Side chain choices in a nanobody against a RidA family protein

A surface that mixes carboxylates with nonpolar side chains poses a double problem. A binder must replace the water it strips from charged groups with polar partners, while fitting closely against the greasy groups nearby. The target here, a RidA family protein from Actinomycetes, presents such a surface in its loops. Nothing here is measured at the bench: structures and effects on binding are all computed.

Target sequence: MSKTAVSTENAPKPPAKFSQAVRKGNLLQVAGQVAFDPATNEIVGDDVVGQTRQTFKNIEAVLAEAGSSLADAIMVRVYLTDTAHFAPFNEVYNELIGDAPHAARTTVYVGLPGELLVEIDVLCVVD

Starting nanobody: DVQLVESGGGLVQPGGSLRLSCAASGFIRSDYDMGWFRQAPGKEREFIGSISRRRGKTFYAVSEKGRFTISRDNSKNTLYLQMNSLRPEDTAVYYCAAAKGAFGAGAPIYWGQGTLVTVSS

This is the structural model for those sequences.
Amino acid sequence: MSKTAVSTENAPKPPAKFSQAVRKGNLLQVAGQVAFDPATNEIVGDDVVGQTRQTFKNIEAVLAEAGSSLADAIMVRVYLTDTAHFAPFNEVYNELIGDAPHAARTTVYVGLPGELLVEIDVLCVVD
Amino acid sequence: DVQLVESGGGLVQPGGSLRLSCAASGFIRSDYDMGWFRQAPGKEREFIGSISRRRGKTFYAVSEKGRFTISRDNSKNTLYLQMNSLRPEDTAVYYCAAAKGAFGAGAPIYWGQGTLVTVSS
């Protein structure tokens, strides 16, 4: 099957040549989302807690456009800018990710542009 | 509204130095990342570097080879660009910029009017 791009105005526009998500067969990969306002790409949230909430809103908007949800996630990749963000990030993550069985997860520490503190990508398997 | 006014441009010899200033008004500085761009004749506007609004992280275009330094005086709401070891290819109009998002990531950018720097003997 050929791949299909997912696009919604309810999530931030990619600033380069990539899609918000791509579906091929029953695989759905959401591109790394950050705490951008969907209309303006301005950064929302002053700390990792606020930015994580906006990042999840953006992920959920992309998933909804694809007819999916976080319940379909099998892998979540988390990119943080500071090890000090781990605990407050996890509190929000645990609130928003939903019920067992939980997705696999990797968390790593990277640079992000400007005041961005968190980026998240998600791989889903859909029916 | 956000207003940005650059100053300090002018004629300088190769190898010389200039410090550009950008006076910012009409906003709370902690809400905006600020940066410098330049545009040489016949070329597209080019990113030089930026400083983030809250954490003060500086980012520089690789091509500058450490010759340019961005700093901010919060008491004067002023952004600076220190340019050293200037070359004729640095001749351009230099623009101050402000944004609530990361530069190059699609958020609206507020621009100053520009200040001309000419590097020639």

Numbering runs sequentially along each chain and follows no antibody scheme. At the outset, the binder's CDR2 loop meets target D46, G114, E115 and L117, while CDR3 meets target F36, N41, E42, I43 and P113. Every substitution is made in the binder and judged against the working design, meaning the best sequence so far.

The model suggests that R to N at position 54 leaves affinity far lower than before. This CDR2 arginine forms a salt bridge with target D46 and a backbone hydrogen bond to target E115. The variant cannot be placed reliably, but a short, neutral asparagine could not keep the salt bridge. Arginine stays.

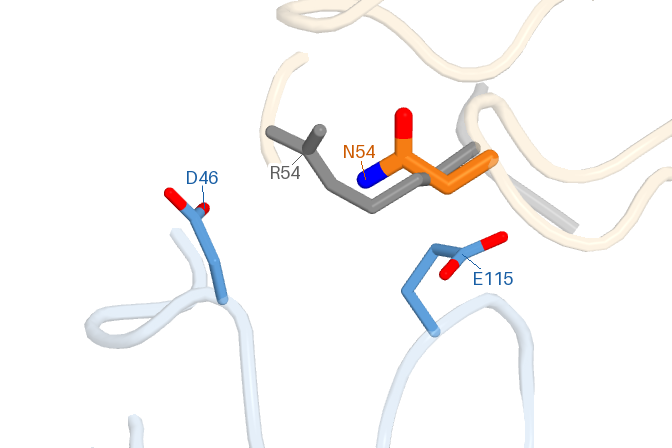
R to N at position 54 beside target D46 and E115, with the old side chain gray, the new one orange and target residues blue. Here and below, any dashes link polar atoms that lie close in one sampled model; the text counts only contacts that most of the models share.

Together, S to E at position 52 and R to W at position 55 are predicted to be very harmful to binding. Binder S52 hydrogen bonds to target E115, and binder R55 forms a salt bridge with it. No dependable pose emerges, and the pair is dropped. Adding an acid while removing a base probably repels that glutamate, though the blame cannot be divided.

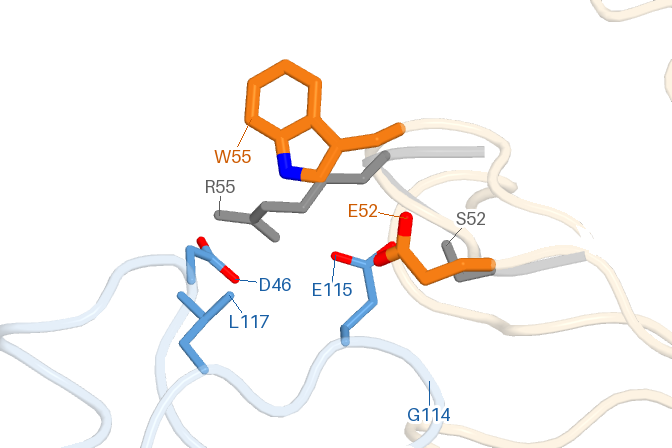
S to E at position 52 and R to W at position 55, overlaid on the earlier pose by target D46, G114, E115 and L117.

Here F to K at position 59 is examined, and modelled binding is greatly diminished. The CDR2 ring rests against target G114, where the lack of a side chain exposes the backbone. The new contacts are uncertain, but a flexible, charged lysine plausibly covers that surface poorly. Phenylalanine remains.

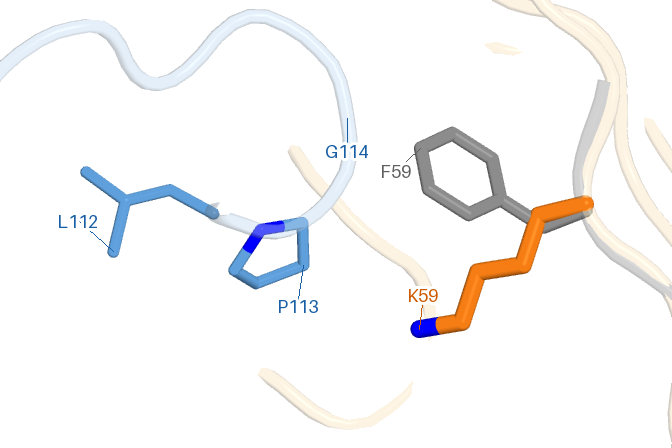
F to K at position 59, overlaid on the earlier pose by target L112, P113 and G114.

With S to Y at position 52 installed, the nanobody is expected to be a far inferior binder. Serine nestles against target G114 and E115, whereas the variant finds no convincing position. Tyrosine keeps a hydroxyl, but on a ring probably too large for this spot, so serine is retained.

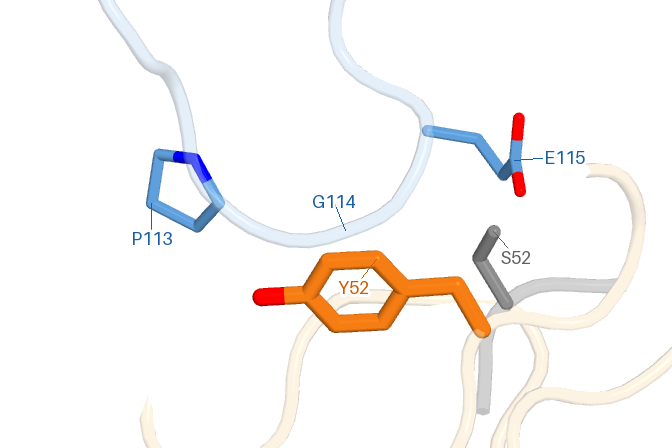
S to Y at position 52 near target P113, G114 and E115.

The variant with D to K at position 33 is computed to bind much less strongly than the working design. This CDR1 aspartate sits near the like charge of target E115, so reversing it looks attractive on paper. The known contacts do not explain the loss, and the variant has no trustworthy pose. It is set aside.

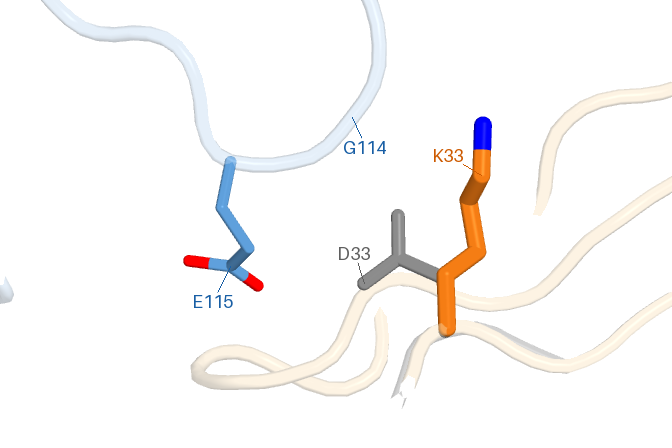
D to K at position 33, overlaid on the earlier pose by target G114 and E115.

The model suggests that R to K at position 53 leaves affinity much lower. This CDR2 arginine lies against target E115 and makes a backbone hydrogen bond to it. Lysine's placement is unresolved, but since it keeps the charge, arginine's reach or flat guanidinium group may matter. Arginine is kept.

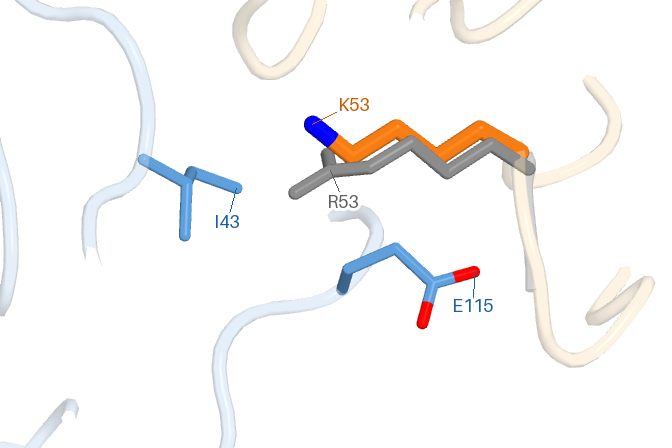
R to K at position 53 near target I43 and E115.

For predicted binding, R to G at position 55 is severely harmful. Besides pairing with target E115, arginine touches target L117 and hydrogen bonds to the backbone of target D46. Glycine has no side chain to offer and may also loosen CDR2. The variant gives no settled complex and is discarded.

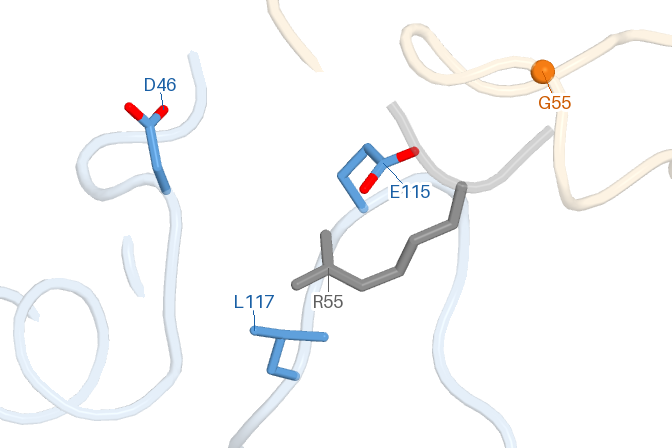
R to G at position 55, overlaid on the earlier pose by target D46, E115 and L117.

This trial examines D to E at position 33, and computed binding falls sharply. The longer acid could bring its charge closer to target E115, although no reliable structure shows this. Because lysine also fares badly, length may matter more here than charge. Aspartate stays.

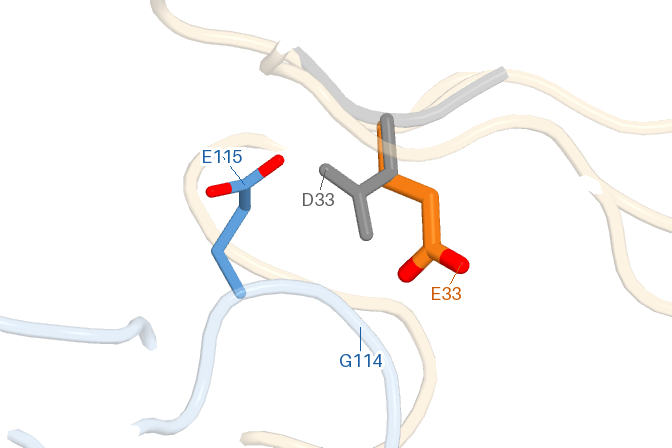
D to E at position 33, overlaid on the earlier pose by target G114 and E115.

With A to V at position 105 installed, the nanobody is predicted to be a much poorer binder. This CDR3 alanine touches target F36 and makes a backbone hydrogen bond to target N41. Valine branches right beside the backbone and might disturb that arrangement, but its contacts cannot be established. It is not adopted.

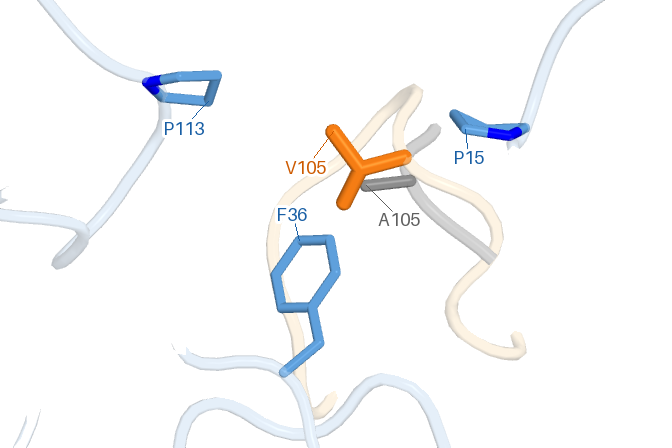
A to V at position 105 near target P15, F36 and P113.

The variant with S to P at position 52 is modelled as binding far less strongly than the working design. Proline lacks serine's means of hydrogen bonding to target E115, and it constrains the backbone. With no credible pose, either effect could be responsible. Serine remains.

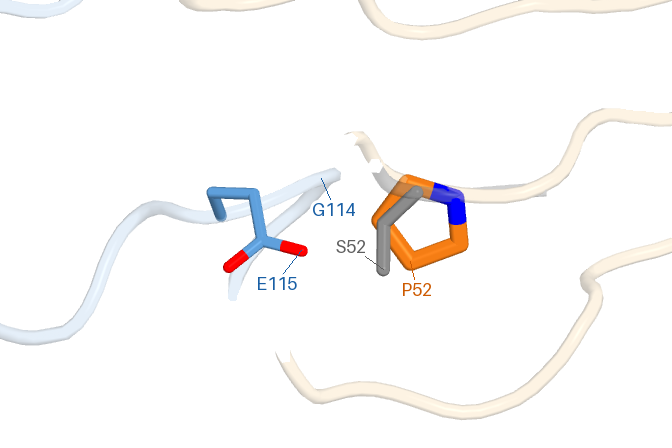
S to P at position 52, overlaid on the earlier pose by target G114 and E115.

The model suggests that A to L at position 107 leaves affinity far below its previous level. This CDR3 alanine sits against target E42. Leucine's position is uncertain, but its greasy bulk may crowd the glutamate or deprive it of water. Alanine is retained.

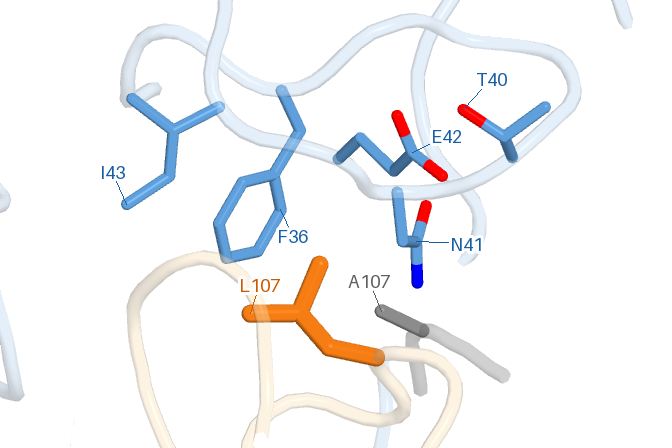
A to L at position 107 near target F36, T40, N41, E42 and I43.

For binding, R to F at position 53 is predicted to be harmful. The ring replaces an arginine lying against target E115, and the resulting complex is poorly defined. Taken with the lysine result, this suggests that neither flatness nor charge alone suffices. The working design is unchanged.

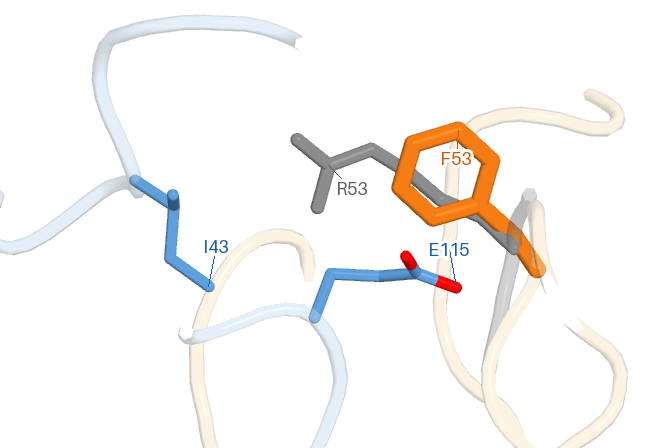
R to F at position 53 near target I43 and E115.

Here A to P at position 105 and A to L at position 107 are examined together, and modelled binding is greatly diminished. The alanines contact target F36, N41 and E42, while their replacements cannot be located with confidence. Leucine alone already brings a large loss, so proline's own effect is unknown. Neither is kept.

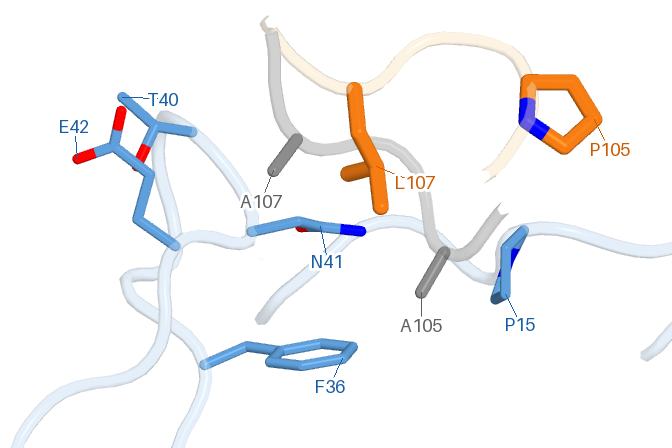
A to P at position 105 and A to L at position 107, overlaid on the earlier pose by target P15, F36, N41 and E42.

With A to Q at position 107 installed, the nanobody is expected to be a far weaker binder. Glutamine could in principle hydrogen bond to target E42, which alanine touches, yet no clear pose results. Since polar and nonpolar replacements both lose, limited room is the likelier explanation. Alanine stays.

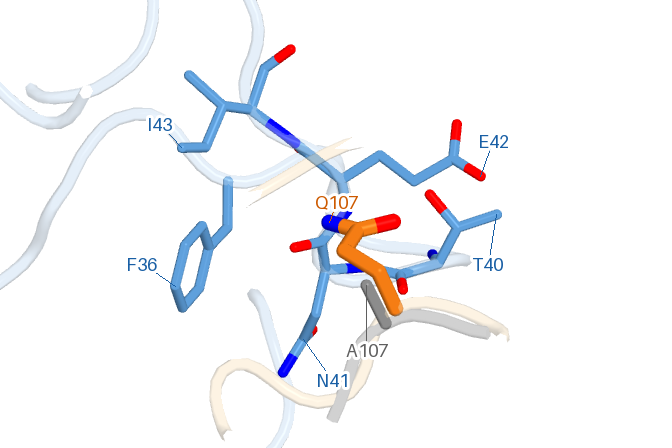
A to Q at position 107, overlaid on the earlier pose by target F36, T40, N41, E42 and I43.

The variant with A to V at position 102 is predicted to bind more strongly than the working design. In CDR3, alanine touches only target P113, whereas valine also reaches target F36 and L116, probably filling a nonpolar hollow. Elsewhere, binder K57 gains a hydrogen bond to the backbone of target L112, and binder A105 now meets target P15. This variant becomes the working design.

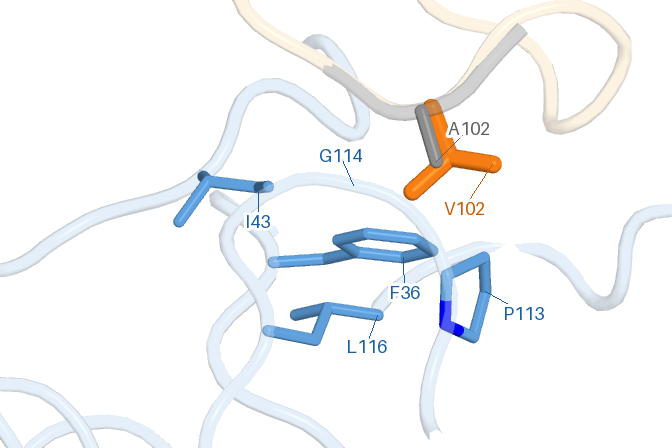
A to V at position 102 near target F36, I43, P113, G114 and L116.

The model suggests that A to F at position 105 leaves affinity higher than before. Phenylalanine preserves the contacts with target P15 and F36 and the backbone hydrogen bond to target N41, and adds target P113. Aromatic rings pack well against prolines, and this side chain branches farther from the backbone than valine does. Shape may thus explain their different outcomes, although valine's trial precedes the substitution at position 102. Phenylalanine is carried forward.

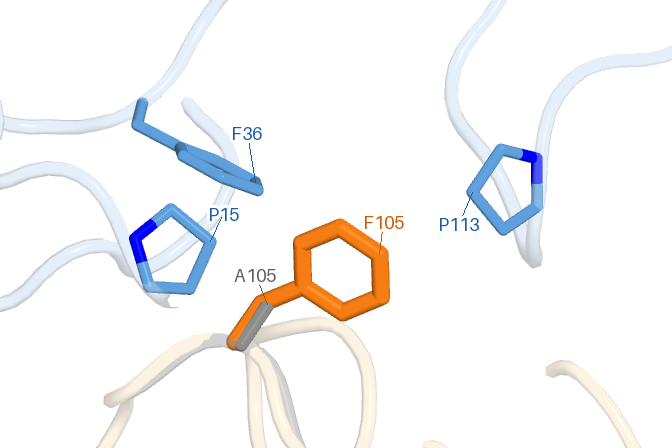
A to F at position 105 near target P15, F36 and P113.

For predicted binding, R to F at position 29 combined with K to R at position 57 is beneficial. Position 29, in CDR1, makes no persistent target contact with either residue. In CDR2, lysine's hydrogen bonds to the backbone of target L112 and G114 give way to an arginine that only grazes G114. These contacts do not explain the gain, and neither substitution can be credited alone. Both enter the working design.

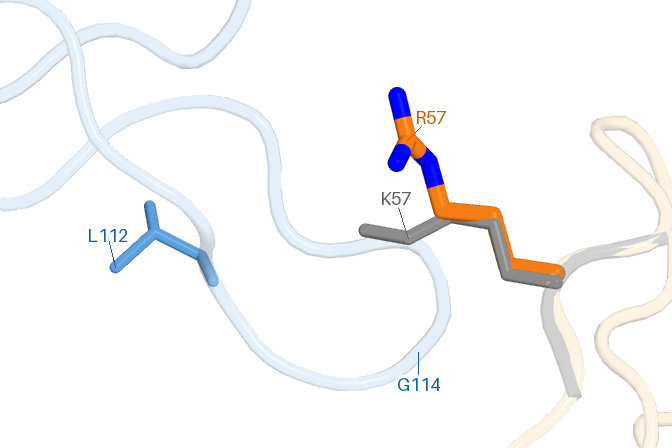
K to R at position 57 near target L112 and G114.

Here R to N at position 54 is examined in the updated working design, and computed binding is diminished. Asparagine keeps the packing and backbone hydrogen bond with target E115 but loses contact with target D46. The missing salt bridge is the likely cost, so arginine stays.

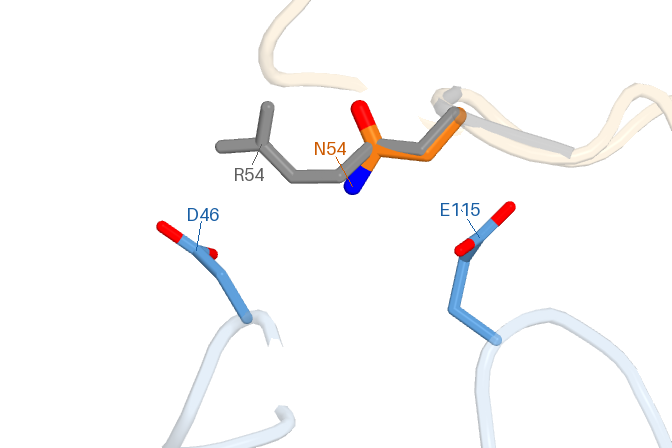
R to N at position 54 near target D46 and E115.

The best design overall carries R to F at position 29, K to R at position 57, A to V at position 102 and A to F at position 105. Its predicted binding is far better than the starting nanobody's, and its interface is modelled with moderate confidence.

Final sequence: DVQLVESGGGLVQPGGSLRLSCAASGFIFSDYDMGWFRQAPGKEREFIGSISRRRGRTFYAVSEKGRFTISRDNSKNTLYLQMNSLRPEDTAVYYCAAAKGVFGFGAPIYWGQGTLVTVSS

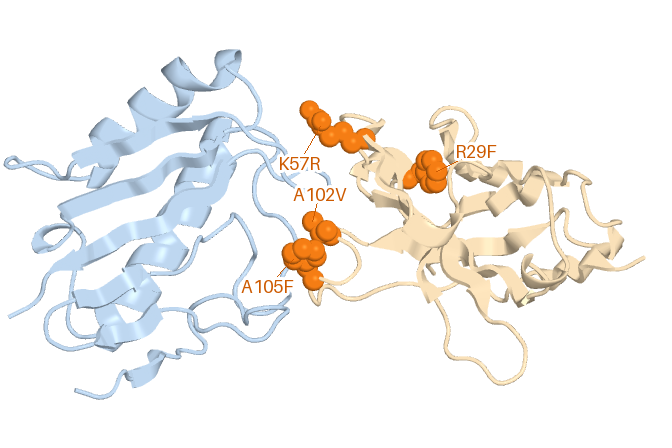
The whole final complex, with the target pale blue, the binder pale orange and side chains that differ from the start as orange spheres.

Against this target, the predictions favor a polar, positively charged CDR2 around target E115 and D46: a small serine at binder position 52 and arginines at 53, 54 and 55, with 54 supplying the salt bridge to D46. In CDR3 they favor valine at 102 and phenylalanine at 105, which together cover target P15, F36, P113 and L116. Alanine suits position 107, meeting target E42 alongside binder K100 and P108, which are untested. Binder F29 and R57 are favored as a pair, for unclear reasons. The predictions argue against replacing the arginines at 53 to 55, bulk at 52 or 107, proline at 52, lysine at 59, longer charged residues at 33 and, at least in the starting loop, valine at 105.